Client: The target is peptidoglycan-binding protein CsiV from Gammaproteobacteria: MRNSLKLQFAVLIFCFNNLALADQRWFQVELIVFQQQAPNTEIFEQTTTKIGSVNRYAQASAGSKTLQYTYNRLKRARSYRPFYYKSWRIPVAAGSVSLPIDVSEPEAHLNGWVKIQRGNLLHVIADLEFSPAVSSDKRYHLNEKRRVLLNEVHYLDHPKFGAVVKVSPVE

The starting minibinder is: EDSEEERRERRRQERERKKIFAKLTEAQKRALIAWFGRDDEEEIEEEDDEVFERLMRMMRRRGISLTDADYLYEDVVEQLEREQQ

Structure prediction before any mutation:
């Protein structure tokens, strides 16, 4: 009796593990980062918050770019200055959170990461730090978990910079 | 292949977009046209940029996507076309 229950329990654990591995899906993540020129009257607190530590980054492959038109619209506007646009492909298991994508770009004064969370709805989790000038001591920090829909373009906001993100399935 | 949760969220976003469309000011309509309706135009006017930025921040706080802002622009264009017939 006890050995039969232990075998049934082991079989269930084995099947669950195999099912979870079979439920991976690949997603393309595109990220545009831009500086905003807030109105002269806007005041905000300078952050001392640091980007959270990361044990391991995703091994992301390069994705394709579908947001060039959005990037060009941002360039036309006087209030925005886009300075970063990259795309990646990563796997995410059902019910889990991806490893962080390292989005850091030292030449652009951008540090941080982006994750995809698969639940009943998708979420993007972003932790970005942007420094407009080395000598200014100003560091702008965007930390957001945002619900997203596949193939839709979403906006992450901070008074002095922002990001556009799109998550799409990889066919 | 949308889940039921994804379909509910899309309907929620559509309802919010319709509420916003019903209350758009003329300045907001002009800003949407300036932002979405010009492919190879000059720089967008500062006033239109400021109005657009405030509109986008409001929409973002309601969980509305930039794709839905593009749909708002299409709704504005459709309304203007009807009014010119």
């Amino acid at each position: 009796m006890r050995n039969s229950l232990k075998l049934q329990f082991a079989v269930l654990i084995f099947c669950f593990n195999n099912l979870a591995l079979a439920d991976q899906r690949w997603f393309q993540v595109e990220l545009i980062v831009f500086q905003q020129q807030a109105p002269n009257t806007e005041i905000f607190e300078q952050t001392t918050t640091k980007i959270g530590s990361v044990n391991r980054y995703a091994q992301a492959s390069a994705g394709s770019k579908t947001l060039q038109y959005t990037y060009n619209r941002l360039k036309r506007a006087r209030s925005y200055r886009p300075f970063y646009y990259k795309s990646w492909r990563i796997p995410v298991a059902a019910g889990s959170v991806s490893l962080p994508i390292d989005v850091s770009e030292p030449e652009a004064h951008l540090n941080g990461w982006v994750k995809i969370q698969r639940g009943n709805l998708l979420h993007v989790i972003a932790d970005l730090e942007f420094s407009p000038a080395v000598s200014s001591d100003k560091r702008y920090h965007l930390n957001e978990k945002r619900r997203v829909l596949l193939n839709e373009v979403h906006y992450l906001d901070h008074p002095k910079f922002g990001a556009v993100v799109k998550v799409s399935p990889v066919e | 292949e949308d889940s039921e949760e994804e379909r509910r969220e899309r309907r929620r976003q559509e309802r919010e977009r319709k509420k916003i469309f019903a209350k758009l000011t003329e300045a907001q309509k002009r800003a949407l046209i300036a932002w979405f309706g010009r492919d190879d135009e000059e720089e967008i006017e500062e006033e239109d940029d400021e109005v657009f930025e405030r509109l986008m921040r409001m929409m973002r706080r309601r969980g509305i996507s930039l794709t839905d802002a593009d749909y708002l622009y299409e709704d504005v264009v459709e309304q203007l076309e009807r009014e010119q017939q």

Consultant: All the structures and binding effects we discuss are predicted, not measured.

Client: The first trial changes the binder's E to I at position 6 and R to W at position 10. What happens?

Consultant: Predicted affinity falls sharply, so the starting design stays the parent, our running best. Both original residues sit in helix 1 against target L149. The variant cannot be placed reliably, so neither a particular contact nor either mutation alone can be blamed.

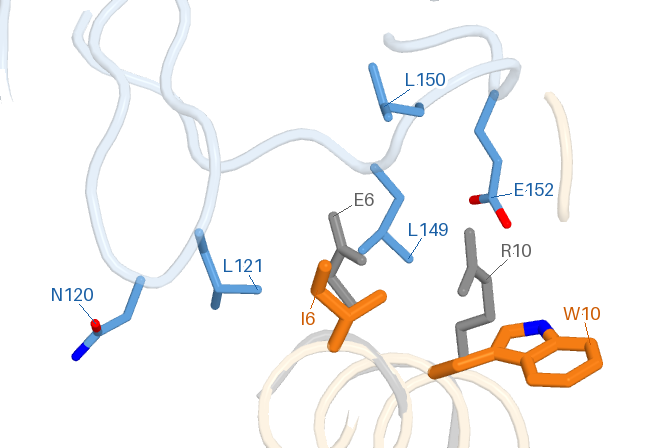
E to I at position 6 and R to W at position 10, overlaid on the parent's pose, with old side chains gray, new ones orange and target residues, including L121 and L149, blue. The close-ups each come from a single predicted structure, whose polar contacts are dashed; some don't hold up in repeat predictions, and the text doesn't count them.

Client: What about F to L at position 52, in helix 3?

Consultant: That is predicted to be neutral, and the parent stays. The phenylalanine only grazes target Y80, and leucine makes no lasting contact, suggesting the ring contributes little.

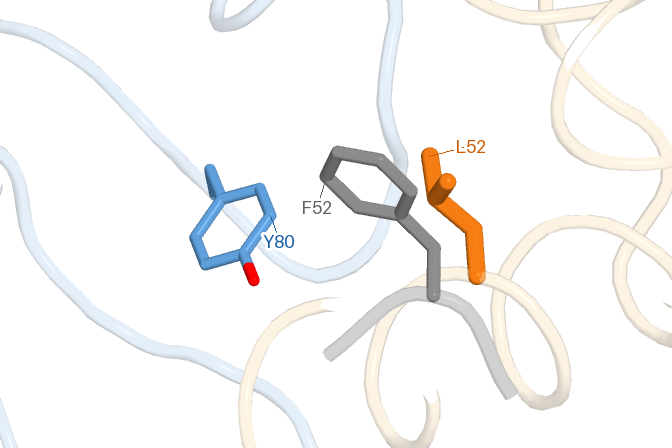
F to L at position 52, beside target Y80.

Client: And E to H at position 5, in helix 1?

Consultant: It is predicted to be severely damaging and is dropped. The glutamate rests against target L121, but the histidine variant has no dependable modelled placement, leaving the cause unclear.

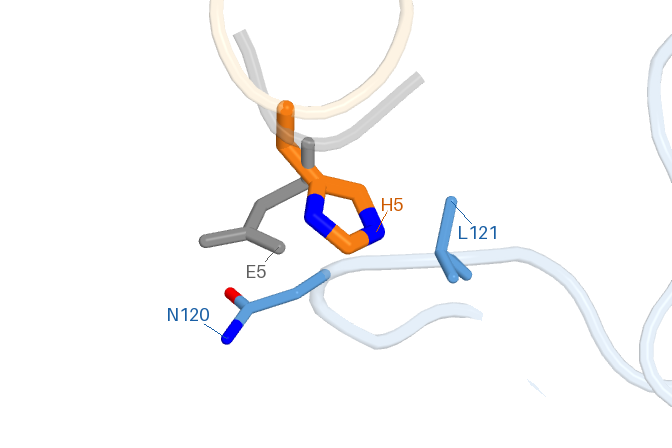
E to H at position 5, overlaid on the parent's pose near target N120 and L121.

Client: How do R to V at position 38 and I to W at position 44 fare together?

Consultant: These loop mutations are predicted to diminish binding greatly, and neither is kept. Binder R38 brushes target Y69, while I44 lies against target A77. Tryptophan may be too bulky there, but the variant's placement is uncertain and the mutations aren't separated.

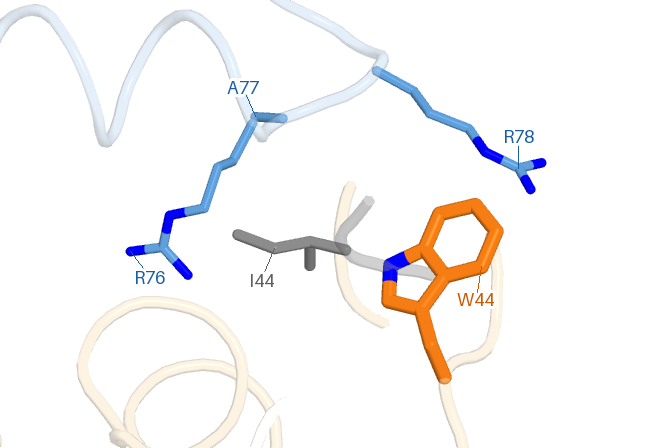
I to W at position 44, overlaid on the parent's pose near target R76, A77 and R78.

Client: What does T to R at position 67, in helix 4, do?

Consultant: Predicted affinity falls, so threonine stays. It touches target E152 and hydrogen-bonds to the backbone of target V153 through both its backbone and its side chain. A long arginine probably cannot reproduce that close fit against the strand, though its own contacts are uncertain.

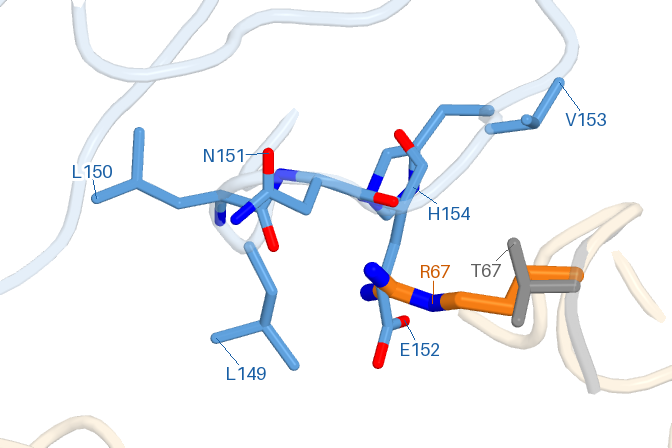
T to R at position 67, overlaid on the parent's pose near target E152 and V153.

Client: And T to N at position 67?

Consultant: That is predicted to be strongly deleterious and is also dropped. No trustworthy bound arrangement emerges. Being small and polar seems insufficient; threonine's branched shape and hydroxyl position may be what suits target V153.

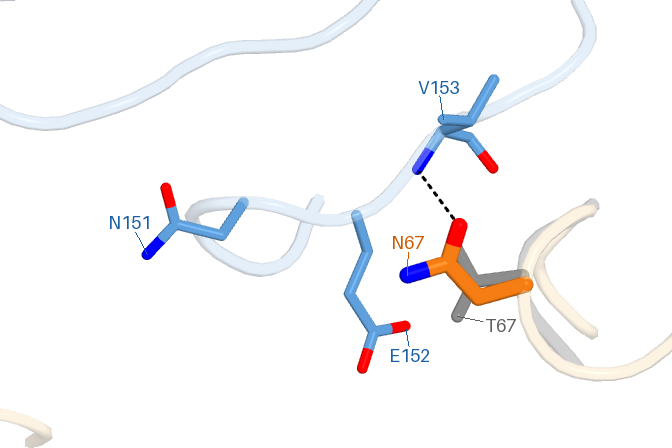
T to N at position 67, with target N151, E152 and V153.

Client: Next come E to M at position 5 and D to H at position 49.

Consultant: The pair is predicted to be neutral, leaving the parent unchanged. Methionine only skims target N120 and L121. In helix 3, histidine gives up aspartate's hydrogen bonds to the backbone of target R78 and S79, but bonds to the S79 side chain and lies against A77 and Y80, which may compensate.

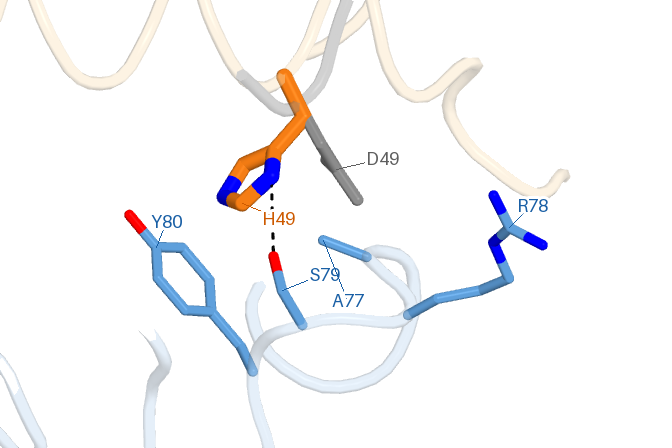
D to H at position 49, with target A77 through Y80.

Client: What about M to L at position 56 with R to V at position 60?

Consultant: Predicted affinity rises sharply, and this becomes the parent. Both sit in helix 3. Leucine settles against target Y155, which methionine hardly reached. Valine also touches Y155, giving up arginine's salt bridge to target E144 but removing a positive charge beside target R146. Better hydrophobic packing and less repulsion are plausible reasons, though neither mutation can take the credit alone.

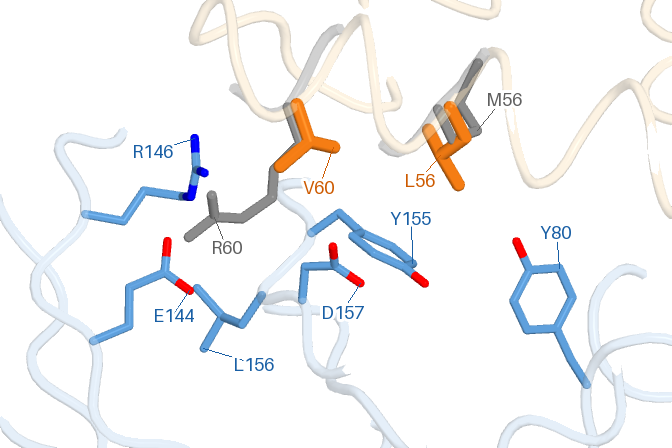
M to L at position 56 and R to V at position 60, with target E144, R146 and Y155.

Client: Then V to N at position 60 with S to L at position 65?

Consultant: Together they are predicted to be very damaging, and both are discarded. Asparagine still meets target Y155, but the backbone hydrogen bond to target R146 disappears. In the loop, leucine touches target E152 and H154 without serine's hydrogen bond to E152. Either polarity swap could be responsible.

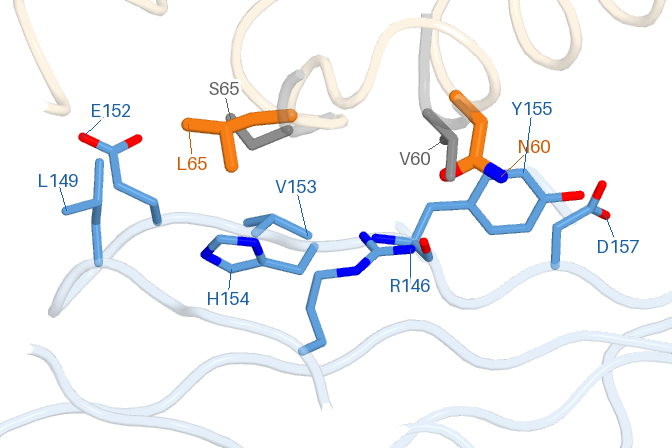
V to N at position 60 and S to L at position 65, with target R146, E152, H154 and Y155.

Client: How does E to R at position 53, in helix 3, fare?

Consultant: It is predicted to be beneficial and joins the parent. Arginine keeps the contact with target Y80, adds one with S79 and hydrogen-bonds to Q36. Its longer reach and hydrogen-bond donors probably suit this polar patch.

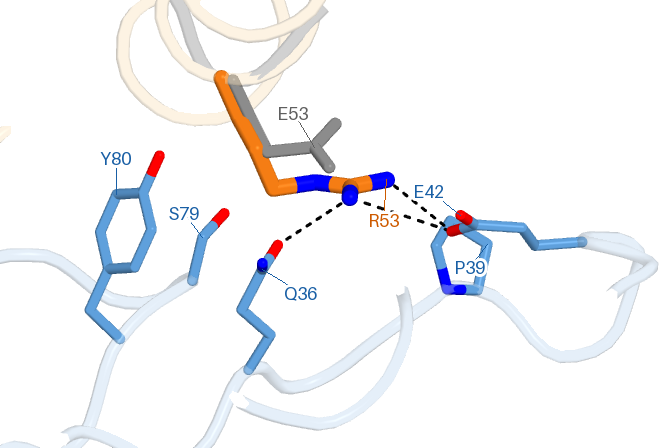
E to R at position 53, with target Q36, S79 and Y80.

Client: And W to F at position 35, in helix 2?

Consultant: The mutation is predicted to be tolerated, without gain, so tryptophan stays. Phenylalanine retains contact with target R73 and L74 while losing A77 and Y80. A smaller aromatic ring apparently suffices.

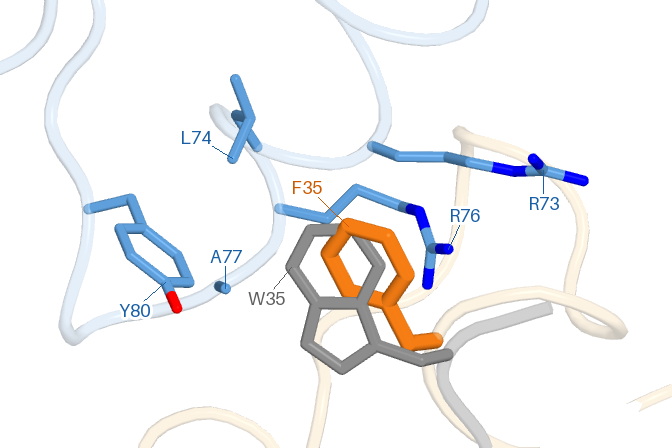
W to F at position 35, with target R73, L74, A77 and Y80.

Client: What about its neighbour, F to A at position 36?

Consultant: Predicted affinity falls steeply, and the parent stands. Phenylalanine only lightly touches target Y69 and R73, and alanine still brushes R73. However, binder W35 loses target L74, and binder D49 loses target A77 and R78. The ring may therefore brace other binder residues in position.

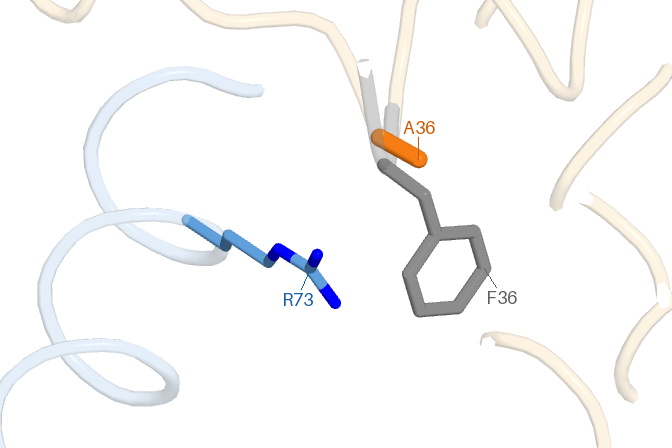
F to A at position 36, beside target R73.

Client: What happens with E to Q at position 5?

Consultant: Predicted affinity holds about steady, and the mutation isn't carried forward. Glutamine stays against target L121 but no longer against N120. The negative charge seems dispensable, so losing it is unlikely to explain the histidine result.

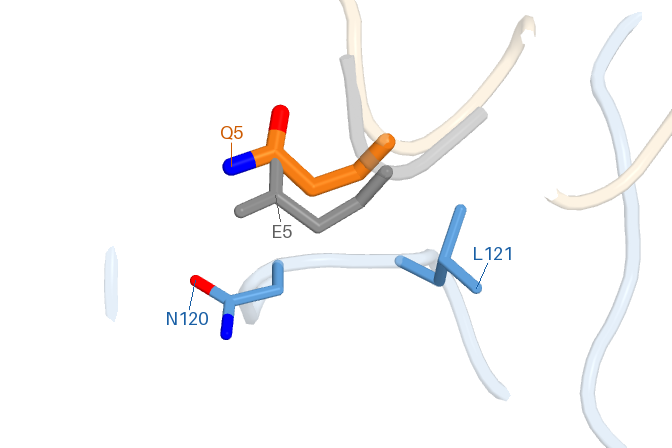
E to Q at position 5, with target N120 and L121.

Client: And I to L at position 64, in the loop before helix 4?

Consultant: This is predicted to boost binding and gives a new parent. Isoleucine has no persistent target contact in the preceding parent, whereas leucine's backbone hydrogen-bonds to target R146. Binder Q13 also gains a hydrogen bond to target E152, although some contacts go, including binder R53's bond to target Q36. Moving the side chain's branch point may let the loop settle better.

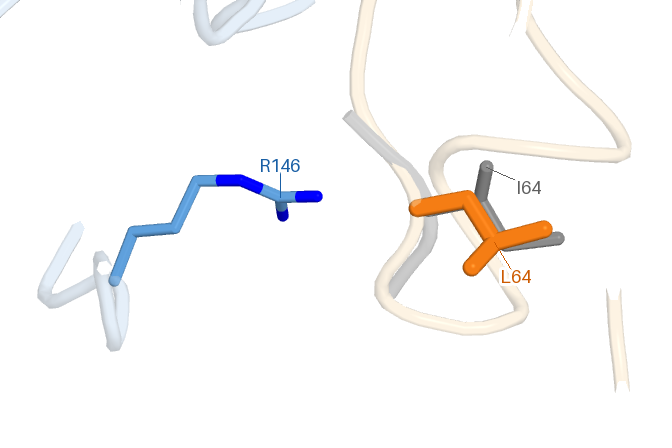
I to L at position 64, beside target R146.

Client: What does D to Q at position 49 do?

Consultant: It is predicted to be neutral, so aspartate stays. Glutamine preserves the hydrogen bonds to target S79 and trades the one to R78's backbone for contact with A77. As with histidine, hydrogen bonding seems to matter more than charge.

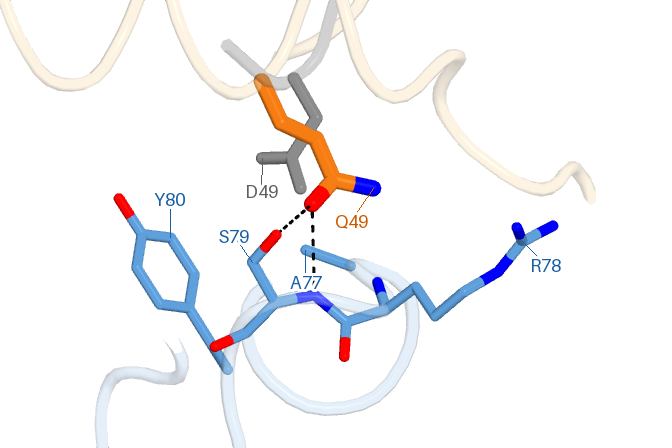
D to Q at position 49, with target A77, R78 and S79.

Client: Which design is best overall?

Consultant: The one combining E to R at position 53, M to L at position 56, R to V at position 60 and I to L at position 64. Its modelled interface is confident, and its predicted affinity is far above the start's: EDSEEERRERRRQERERKKIFAKLTEAQKRALIAWFGRDDEEEIEEEDDEVFRRLLRMMVRRGLSLTDADYLYEDVVEQLEREQQ

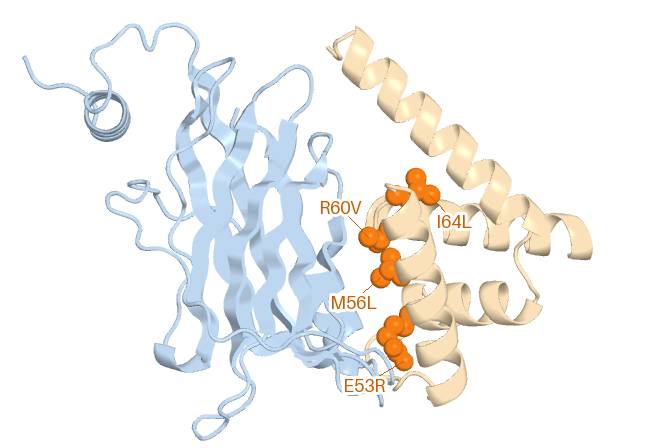
The final complex, with the target pale blue, the binder pale orange and side chains that differ from the start as orange spheres.

Client: So what does this target want from a binder?

Consultant: The predictions favor aliphatic side chains against target Y155, supplied by binder L56 and V60 together. They also favor arginine at 53 near target S79 and Y80, leucine at 64 with its backbone toward target R146, and threonine at 67, where the binder pairs with the strand at target V153. Binder R57 forms modelled salt bridges to target E42 and D157, though no trial varies it.

On the binder, they support an aromatic ring at 35, phenylalanine at 36 and a hydrogen-bonding side chain at 49, with some freedom at 52. They argue against histidine at 5, alanine at 36, and arginine or asparagine at 67. Isoleucine at 6 with tryptophan at 10, valine at 38 with tryptophan at 44, and asparagine at 60 with leucine at 65 are also disfavored, but that evidence applies only to the pairs.